A binder for this site on the cyclin N-terminal domain-containing protein from Zygosaccharomyces faced a problem of mixed chemistry. Leucines and phenylalanines lay among lysines, arginines and polar loop residues, so a partner had to cover nonpolar surface while accommodating groups that need water or hydrogen bonds. Every structure here was predicted, and every statement about binding was inferred from those models, with nothing measured.

Target sequence: MNSLALRKKQFLVLNRFLISHFIKETLDKYAHLLNIEDDNFDSKAIQFMETVLKRSHSSRLQFKTVCCIVTKFLKCCNENIMGSNYMRHLKYDFLKLVVASFVLSVPNRTNDYGQRLITRDHCYALFSRVTGLSLDEVTNCSSIVRAVLIHNHPEREQDSPNWSHLREEGYVKTTEIEQFDRASKKMVQEYFQLF

Starting minibinder, 86 residues: SYIEEAKRLTRIVKAGNPTKEELEDIIKQYYRLANIFLDIFFDPKGPGGEDEPIFDSNSDEDLELLSALLELKKELKKAIEEMERS

Co-folded model of the target and the binder:
């Protein structure tokens, strides 16, 4: 009997449905901020997101955090001149926004001596390897997205000389994760519709 | 358990001709169970946990509940089509 294999396939379809819905809604809502001239870009972006999640062994919380960072960045760019300038520096590249969001989603956990368990440079190297982008490309896009997130989080001053201490609480609030969860549950309810 | 509840509803639907009222009640219970599964699936601190990889780390219980719900969905679709034909 293929019961376990069937159950795993069913679960993968559900995860892909969630990723697909997020990508399609995001690209539709923010198309005016992005360089999307390929009719197949939705499929490319979905596959890219899925590939990075798999290769980086990203958790559900990281996935949610990535989605929140992507949305927060695009909302900022849509609503003010500073964000609009940063989107131009990304050359309107959605995939680089996704990579930067993965880098910034990595938890800032410290050992008992206050030292960060995973350095920023380690994150850059990891996502450079996972995505095939150069280290400079990953570093640059991460810096651009980070600047926008710090600006929209006034409790975190951006002039700190020690980058390892800037993410003690992260770039995404618990309430923002909860909002994403509520929206995602509504999206996935379509998967269970009988009509 | 939620798994056993979904399987019980499936047996009722498969066993025969529920009345329209019975079918409507089972449909409501199906949507309730689907929403419970979604709450579990999205819970950062539930089974599978917030630190577990999204593609590789679901509990056997979560997989079984999803499978039971999809079987119930399949049988409900058949029953709805049969009722609409009469």
């Amino acid at each position: 009997m293929n019961s376990l294999a069937l159950r795993k396939k069913q679960f993968l379809v559900l995860n892909r449905f969630l990723i697909s819905h997020f990508i399609k809604e995001t690209l539709d809502k923010y198309a005016h901020l992005l360089n999307i001239e390929d009719d197949n870009f939705d499929s490319k972006a979905i596959q890219f997101m899925e590939t990075v999640l798999k290769r980086s062994h990203s958790s559900r919380l990281q996935f949610k955090t990535v989605c929140c960072i992507v949305t927060k960045f695009l909302k900022c760019c849509n609503e003010n001149i500073m964000g609009s300038n940063y989107m131009r520096h990304l050359k309107y590249d959605f995939l680089k926004l996704v990579v930067a969001s993965f880098v910034l989603s990595v938890p800032n956990r410290t050992n008992d001596y206050g030292q960060r368990l995973i350095t920023r440079d380690h994150c850059y190297a990891l996502f450079s390897r996972v995505t095939g982008l150069s280290l400079d490309e990953v570093t640059n896009c991460s810096s651009i997205v980070r600047a926008v997130l710090i600006h929209n989080h006034p409790e975190r001053e951006q002039d700190s000389p020690n980058w390892s201490h800037l993410r003690e609480e992260g770039y995404v609030k618990t309430t923002e994760i909860e909002q994403f969860d509520r929206a995602s549950k509504k999206m996935v309810q379509e998967y269970f519709q009988l009509f | 358990s939620y798994i056993e509840e979904a399987k019980r509803l499936t047996r009722i639907v498969k066993a025969g001709n529920p009345t329209k009222e019975e079918l409507e009640d089972i449909i409501k219970q199906y949507y309730r169970l689907a929403n419970i599964f979604l709450d579990i699936f999205f819970d950062p601190k539930g089974p599978g946990g917030e630190d577990e990889p999204i593609f590789d780390s679901n509990s056997d219980e979560d997989l079984e509940l999803l499978s039971a719900l999809l079987e119930l969905k399949k049988e409900l679709k058949k029953a709805i089509e049969e009722m609409e034909r009469s």

The binder met the target with its second and third helices and the loop between them. Each step mutated the best design so far, called the reference, and was compared with it. Mutations were carried forward only when computed binding went up.

In step 1, D51N+L66S was disfavored by the calculation. In the binder's loop, D51 had formed a salt bridge with target R109, whereas asparagine only grazed target S59. On helix 3, L66 had rested against target Q10, F11, L14 and F192, and the small, polar serine scarcely reached F11. Either the lost charge pair or the lost nonpolar cover could have been responsible.

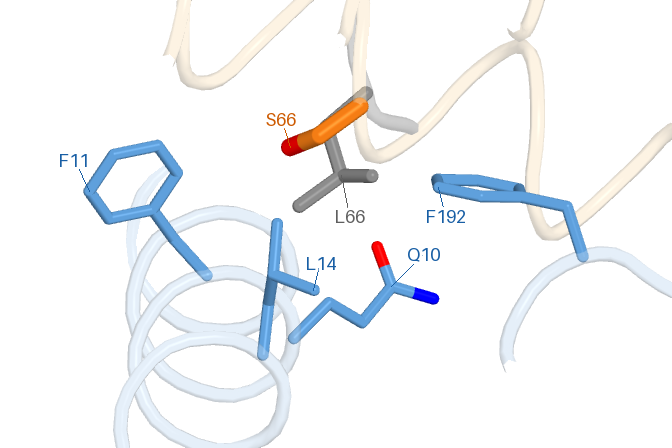
L66S beside target Q10, F11, L14 and F192, with the old side chain gray, the new one orange and the target residues blue. Each close-up shows one of several predicted models, with close polar atoms joined by dashes; the text follows the consensus of the predictions, so the two can differ.

Step 2 introduced L63H, and computed binding went down. This helix 3 leucine had lain against target R7 and F11. Histidine kept both neighbors and added target K8, but binder S67 lost its hydrogen bond to target Q10. A flat, partly polar ring may have suited this surface less well than a branched aliphatic group.

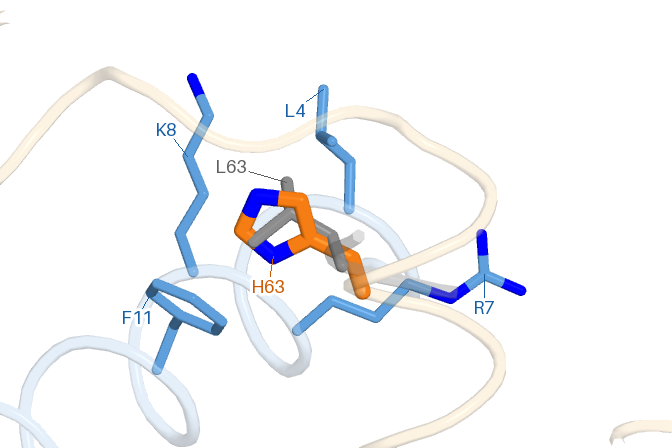
L63H with target L4, R7, K8 and F11.

With L38I+I54M in step 3, computed binding went up, and the variant became the reference. On helix 2, isoleucine retained leucine's contacts with target K185, V188, Q189 and F192. In the loop, methionine preserved contacts with target N15, L53, S58, R60 and F63, reached S59, and added a backbone hydrogen bond to N15. The backbone of binder P47, G48 and G49 also gained hydrogen bonds to target R60 and L61. Flexible methionine may have helped the loop settle, although neither mutation was tested alone.

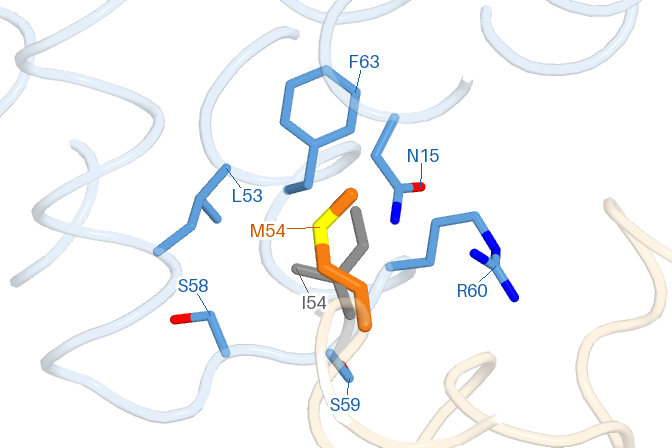
I54M among target N15, L53, S58, S59, R60 and F63.

Step 4, Y30F+E64D, was strongly disfavored by the calculation. On helix 2, phenylalanine still touched target F192 and L194 but lacked the hydroxyl through which tyrosine had bonded to the F192 backbone. On helix 3, D64 stayed against target R7 and gained a salt bridge with it, while binder G48 and G49 lost their backbone bonds. The missing hydroxyl was a plausible cause, though the pairing left that unproven.

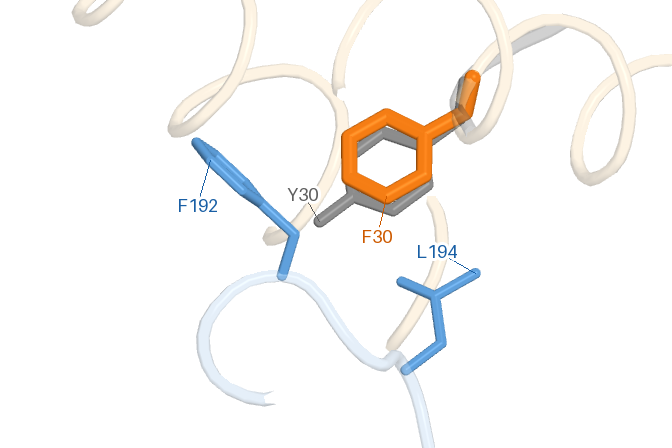
Y30F next to target F192 and L194.

F42Q+K77F, in step 5, left computed binding about the same. Glutamine on helix 2 gave up phenylalanine's contacts with target L18 and V188 but made hydrogen bonds to target K64, S184 and the D181 backbone. On helix 3, position 77 traded target L194 for F195. Polar gains may have offset the losses, which included backbone bonds from the binder's loop.

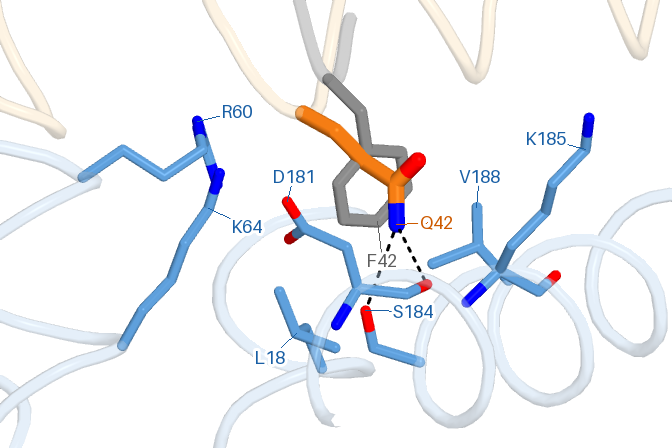
F42Q with target L18, K64, D181, S184, K185 and V188.

Step 6 combined F41R+E50Q, and computed binding fell. The helix 2 phenylalanine had contacted target F11, L14, L18 and R60. Arginine lost both leucines and placed its positive charge near that of R60. In the binder's loop, E50 had touched target L61 and bonded through its backbone to S59, whereas glutamine held no lasting contact. Repulsion and poorer packing were both reasonable explanations.

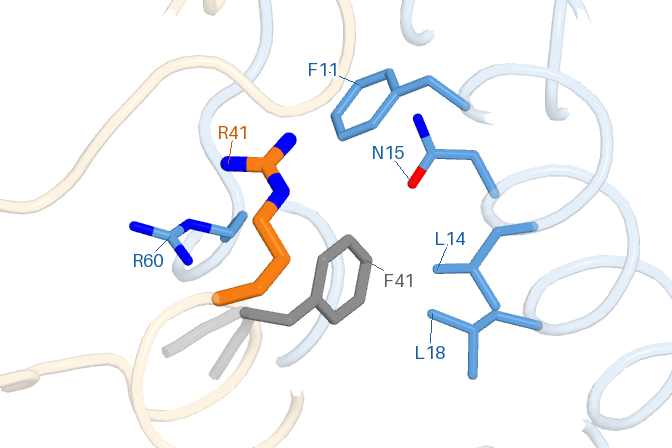
F41R among target F11, L14, N15, L18 and R60.

E50W in step 7 made little difference to computed binding. Tryptophan remained against target L61, but the backbone hydrogen bond to target S59 disappeared, as did the bond between binder G49 and target L61. This loop position apparently tolerated a large ring without profiting from it.

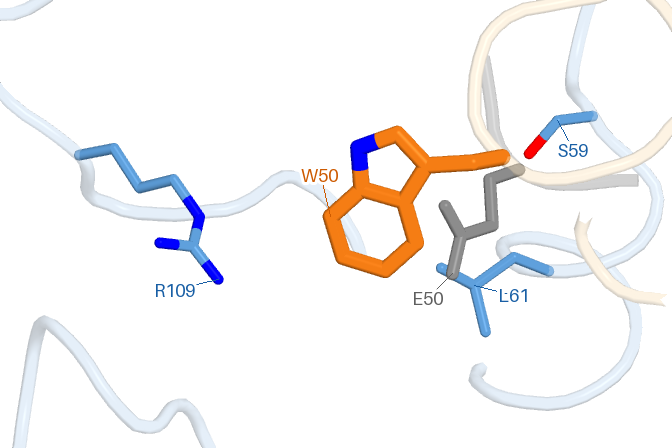
E50W near target S59, L61 and R109.

In step 8, Y30V sent computed binding sharply down. Tyrosine had covered target F192 and L194 and donated a hydrogen bond to the F192 backbone. The valine variant could not be placed reliably, so its contacts were unknown. Valine lacks both the ring and the hydroxyl, and together with step 4 the result suggested that the whole tyrosine mattered.

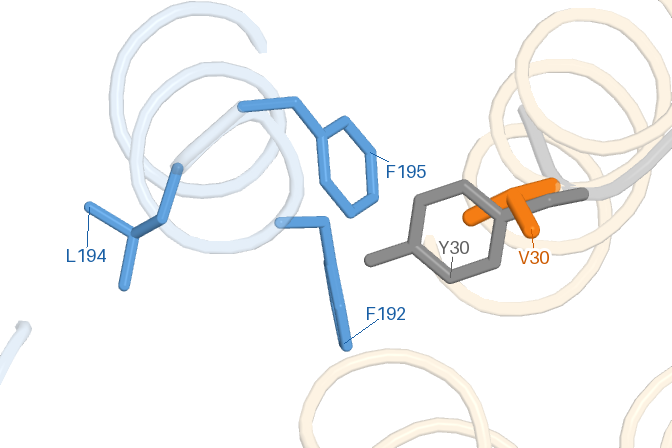
Y30V with target F192, L194 and F195.

Step 9, E52A, was favored by the calculation and joined L38I+I54M in the reference. Glutamate and alanine alike only brushed target S58, S59 and R60, so this loop residue's own contacts did not explain the gain. Elsewhere, binder F41 reached target N15, binder L66 met target L14, and the backbone of binder F42 bonded to target K64, while binder P47, G48 and G49 lost their backbone bonds. The effect may have been indirect, through the shape of the loop.

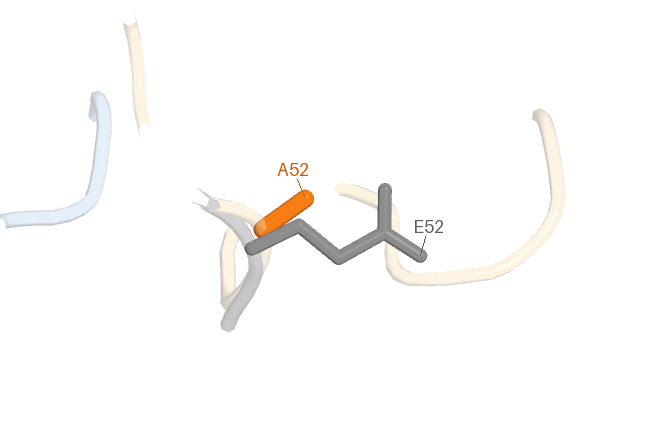
E52A in the binder's loop, with no target residue close enough to be drawn.

After F41Y in step 10, computed binding was essentially unchanged. Tyrosine kept the ring's contacts with target F11, L14 and L18 and formed a hydrogen bond to N15, but lost the interactions with target R60. Set beside the arginine of step 6, this suggested that an uncharged aromatic ring served this position, with or without a hydroxyl.

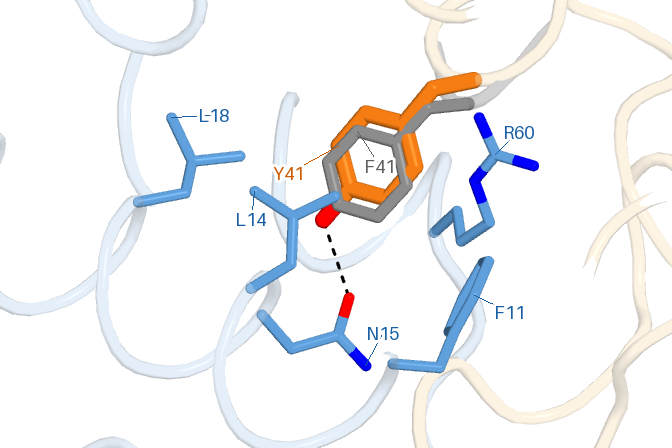
F41Y beside target F11, L14, N15, L18 and R60.

Step 11 made L63Y, which the calculation disfavored. Tyrosine touched target R7, K8 and F11, just as leucine did in the reference, and binder D62 gained contact with F11, so the contacts offered no clear cause. Since histidine had also lowered computed binding, leucine's shape probably fitted here better than a rigid ring with a polar group.

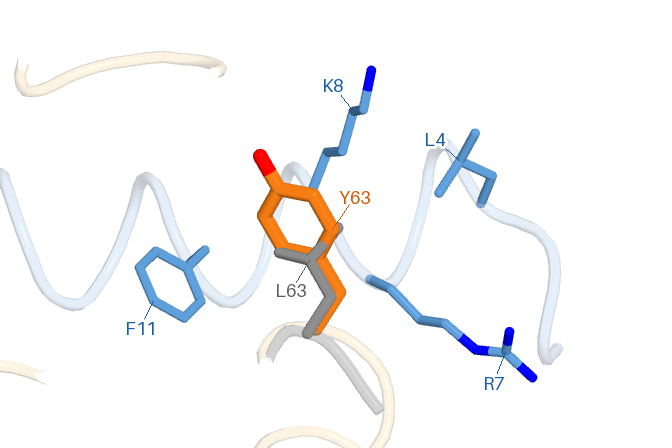
L63Y alongside target L4, R7, K8 and F11.

With L66N+S67W in step 12, computed binding dropped steeply. Asparagine retained target F11 but lost leucine's contacts with Q10, L14 and F192. Next to it on helix 3, tryptophan spread over target L6, R7 and Q10, without serine's hydrogen bond to Q10. As in step 1, a polar residue at binder position 66 accompanied a decline, although the bulky tryptophan could also have contributed.

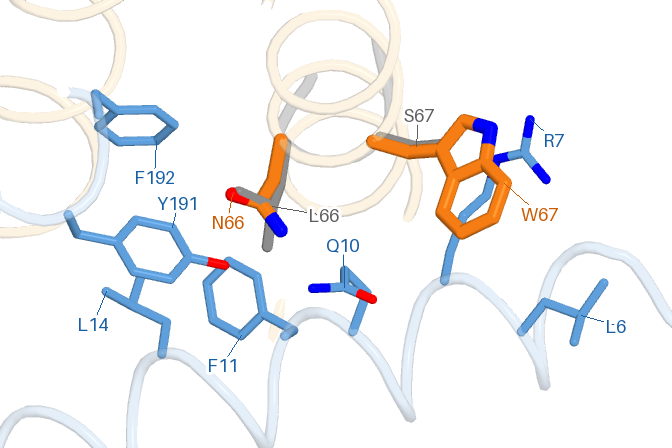
L66N+S67W with target L6, R7, Q10, F11, L14 and F192.

The pair F37K+D51A, in step 13, was heavily disfavored by the calculation. On helix 2, F37 had nestled among target F11, L14 and F192, which lysine hardly reached. Binder F41 and F42 also lost contact with target F11 and L18, respectively. Binder D51 made only glancing contacts in this reference, as did alanine, so exchanging a ring for a charge at a hydrophobic patch seemed the likelier cause.

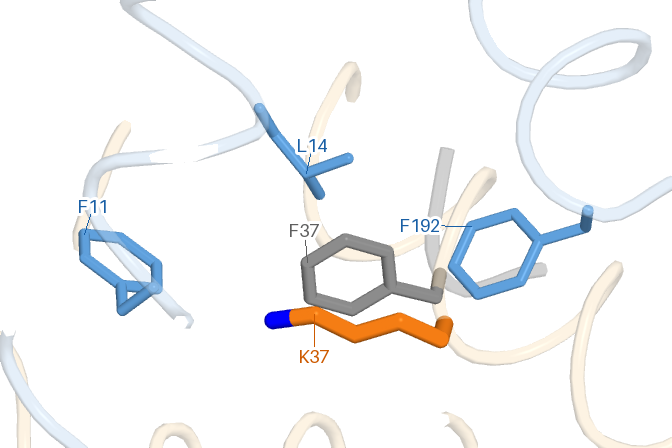
F37K facing target F11, L14 and F192.

Step 14 tested M54F, and computed binding stayed roughly level. Phenylalanine kept the contacts with target N15, L53, R60 and F63 and the backbone pairing with S58. It added target I19 but lost the backbone hydrogen bond to N15. This pocket appeared to accept large hydrophobic side chains of more than one shape.

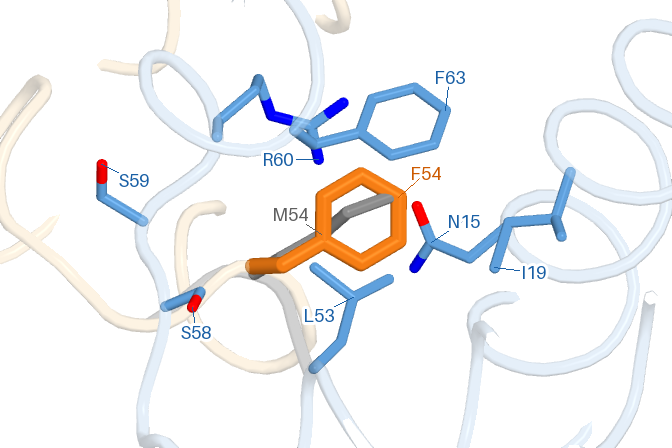
M54F among target N15, I19, L53, S58, R60 and F63.

D39G in step 15 was neither clearly favored nor disfavored by the calculation. The helix 2 aspartate had formed a salt bridge with target K185, and glycine made no persistent contact. The bridge apparently contributed little, as is common when water competes for both charges.

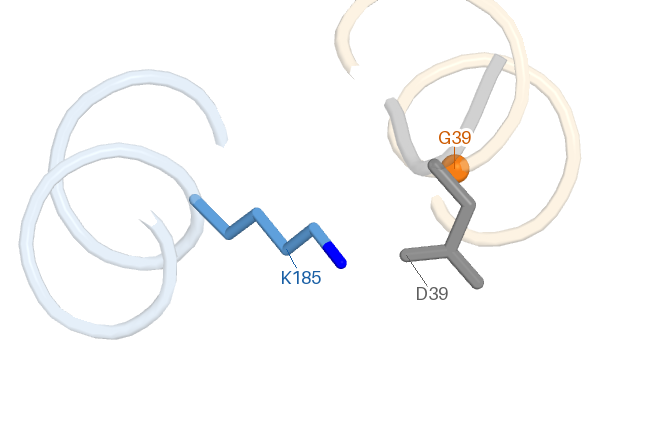
D39G opposite target K185.

In step 16, F42I raised computed binding and was carried into the reference. Isoleucine kept target S184 and K185 and the backbone bond to K64, gave up L18 and V188, and reached D181. Binder F41 now touched target V188, while binder P44 and the backbone of binder E50 engaged target R60. Glutamine had brought no net gain in the pair of step 5, so a compact yet nonpolar side chain may have let neighboring residues sit better.

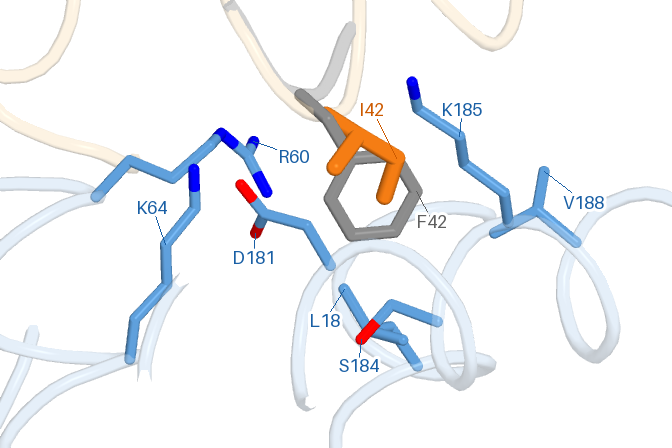
F42I with target L18, K64, D181, S184, K185 and V188.

Step 17 applied E50W to this newer reference, and computed binding hardly moved. Tryptophan kept the contact with target L61 and the backbone bond to S59. It lost glutamate's salt bridge with target K64 and backbone bonds with R60 and L61, but also removed a negative charge near target D181. These effects may have roughly cancelled.

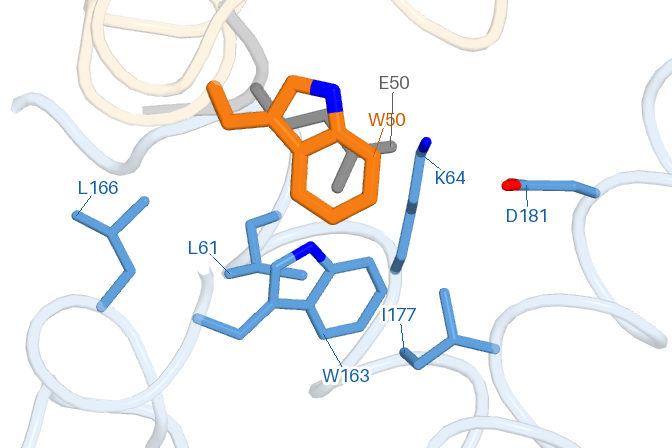
E50W near target L61, K64, W163, L166, I177 and D181.

The best design overall was that of step 16, carrying L38I+F42I+E52A+I54M. Its computed binding was far above that of the start, and its interface was predicted with confidence.

Final sequence: SYIEEAKRLTRIVKAGNPTKEELEDIIKQYYRLANIFIDIFIDPKGPGGEDAPMFDSNSDEDLELLSALLELKKELKKAIEEMERS

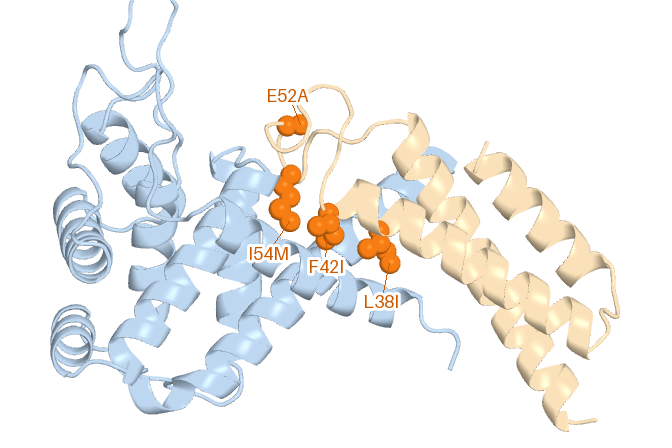
The whole final complex, with the target pale blue, the binder pale orange and the side chains that differ from the start as orange spheres.

Taken together, the predictions favored a binder that covered target F11, L14 and F192 with nonpolar side chains: phenylalanine at binder position 37, an aromatic ring at 41, and leucines at 63 and 66. They favored tyrosine at binder position 30, lying against target L194 and bonding to the F192 backbone. On the binder they also preferred isoleucine at 42, alanine at 52, and I38 together with M54, where phenylalanine at 54 did about as well. The salt bridges of binder D39 and E50 appeared dispensable. The changes to avoid in the binder, by these predictions, were replacing Y30, putting histidine or tyrosine at 63 and, on the evidence of paired mutations, placing polar or charged side chains at 37, 41 or 66.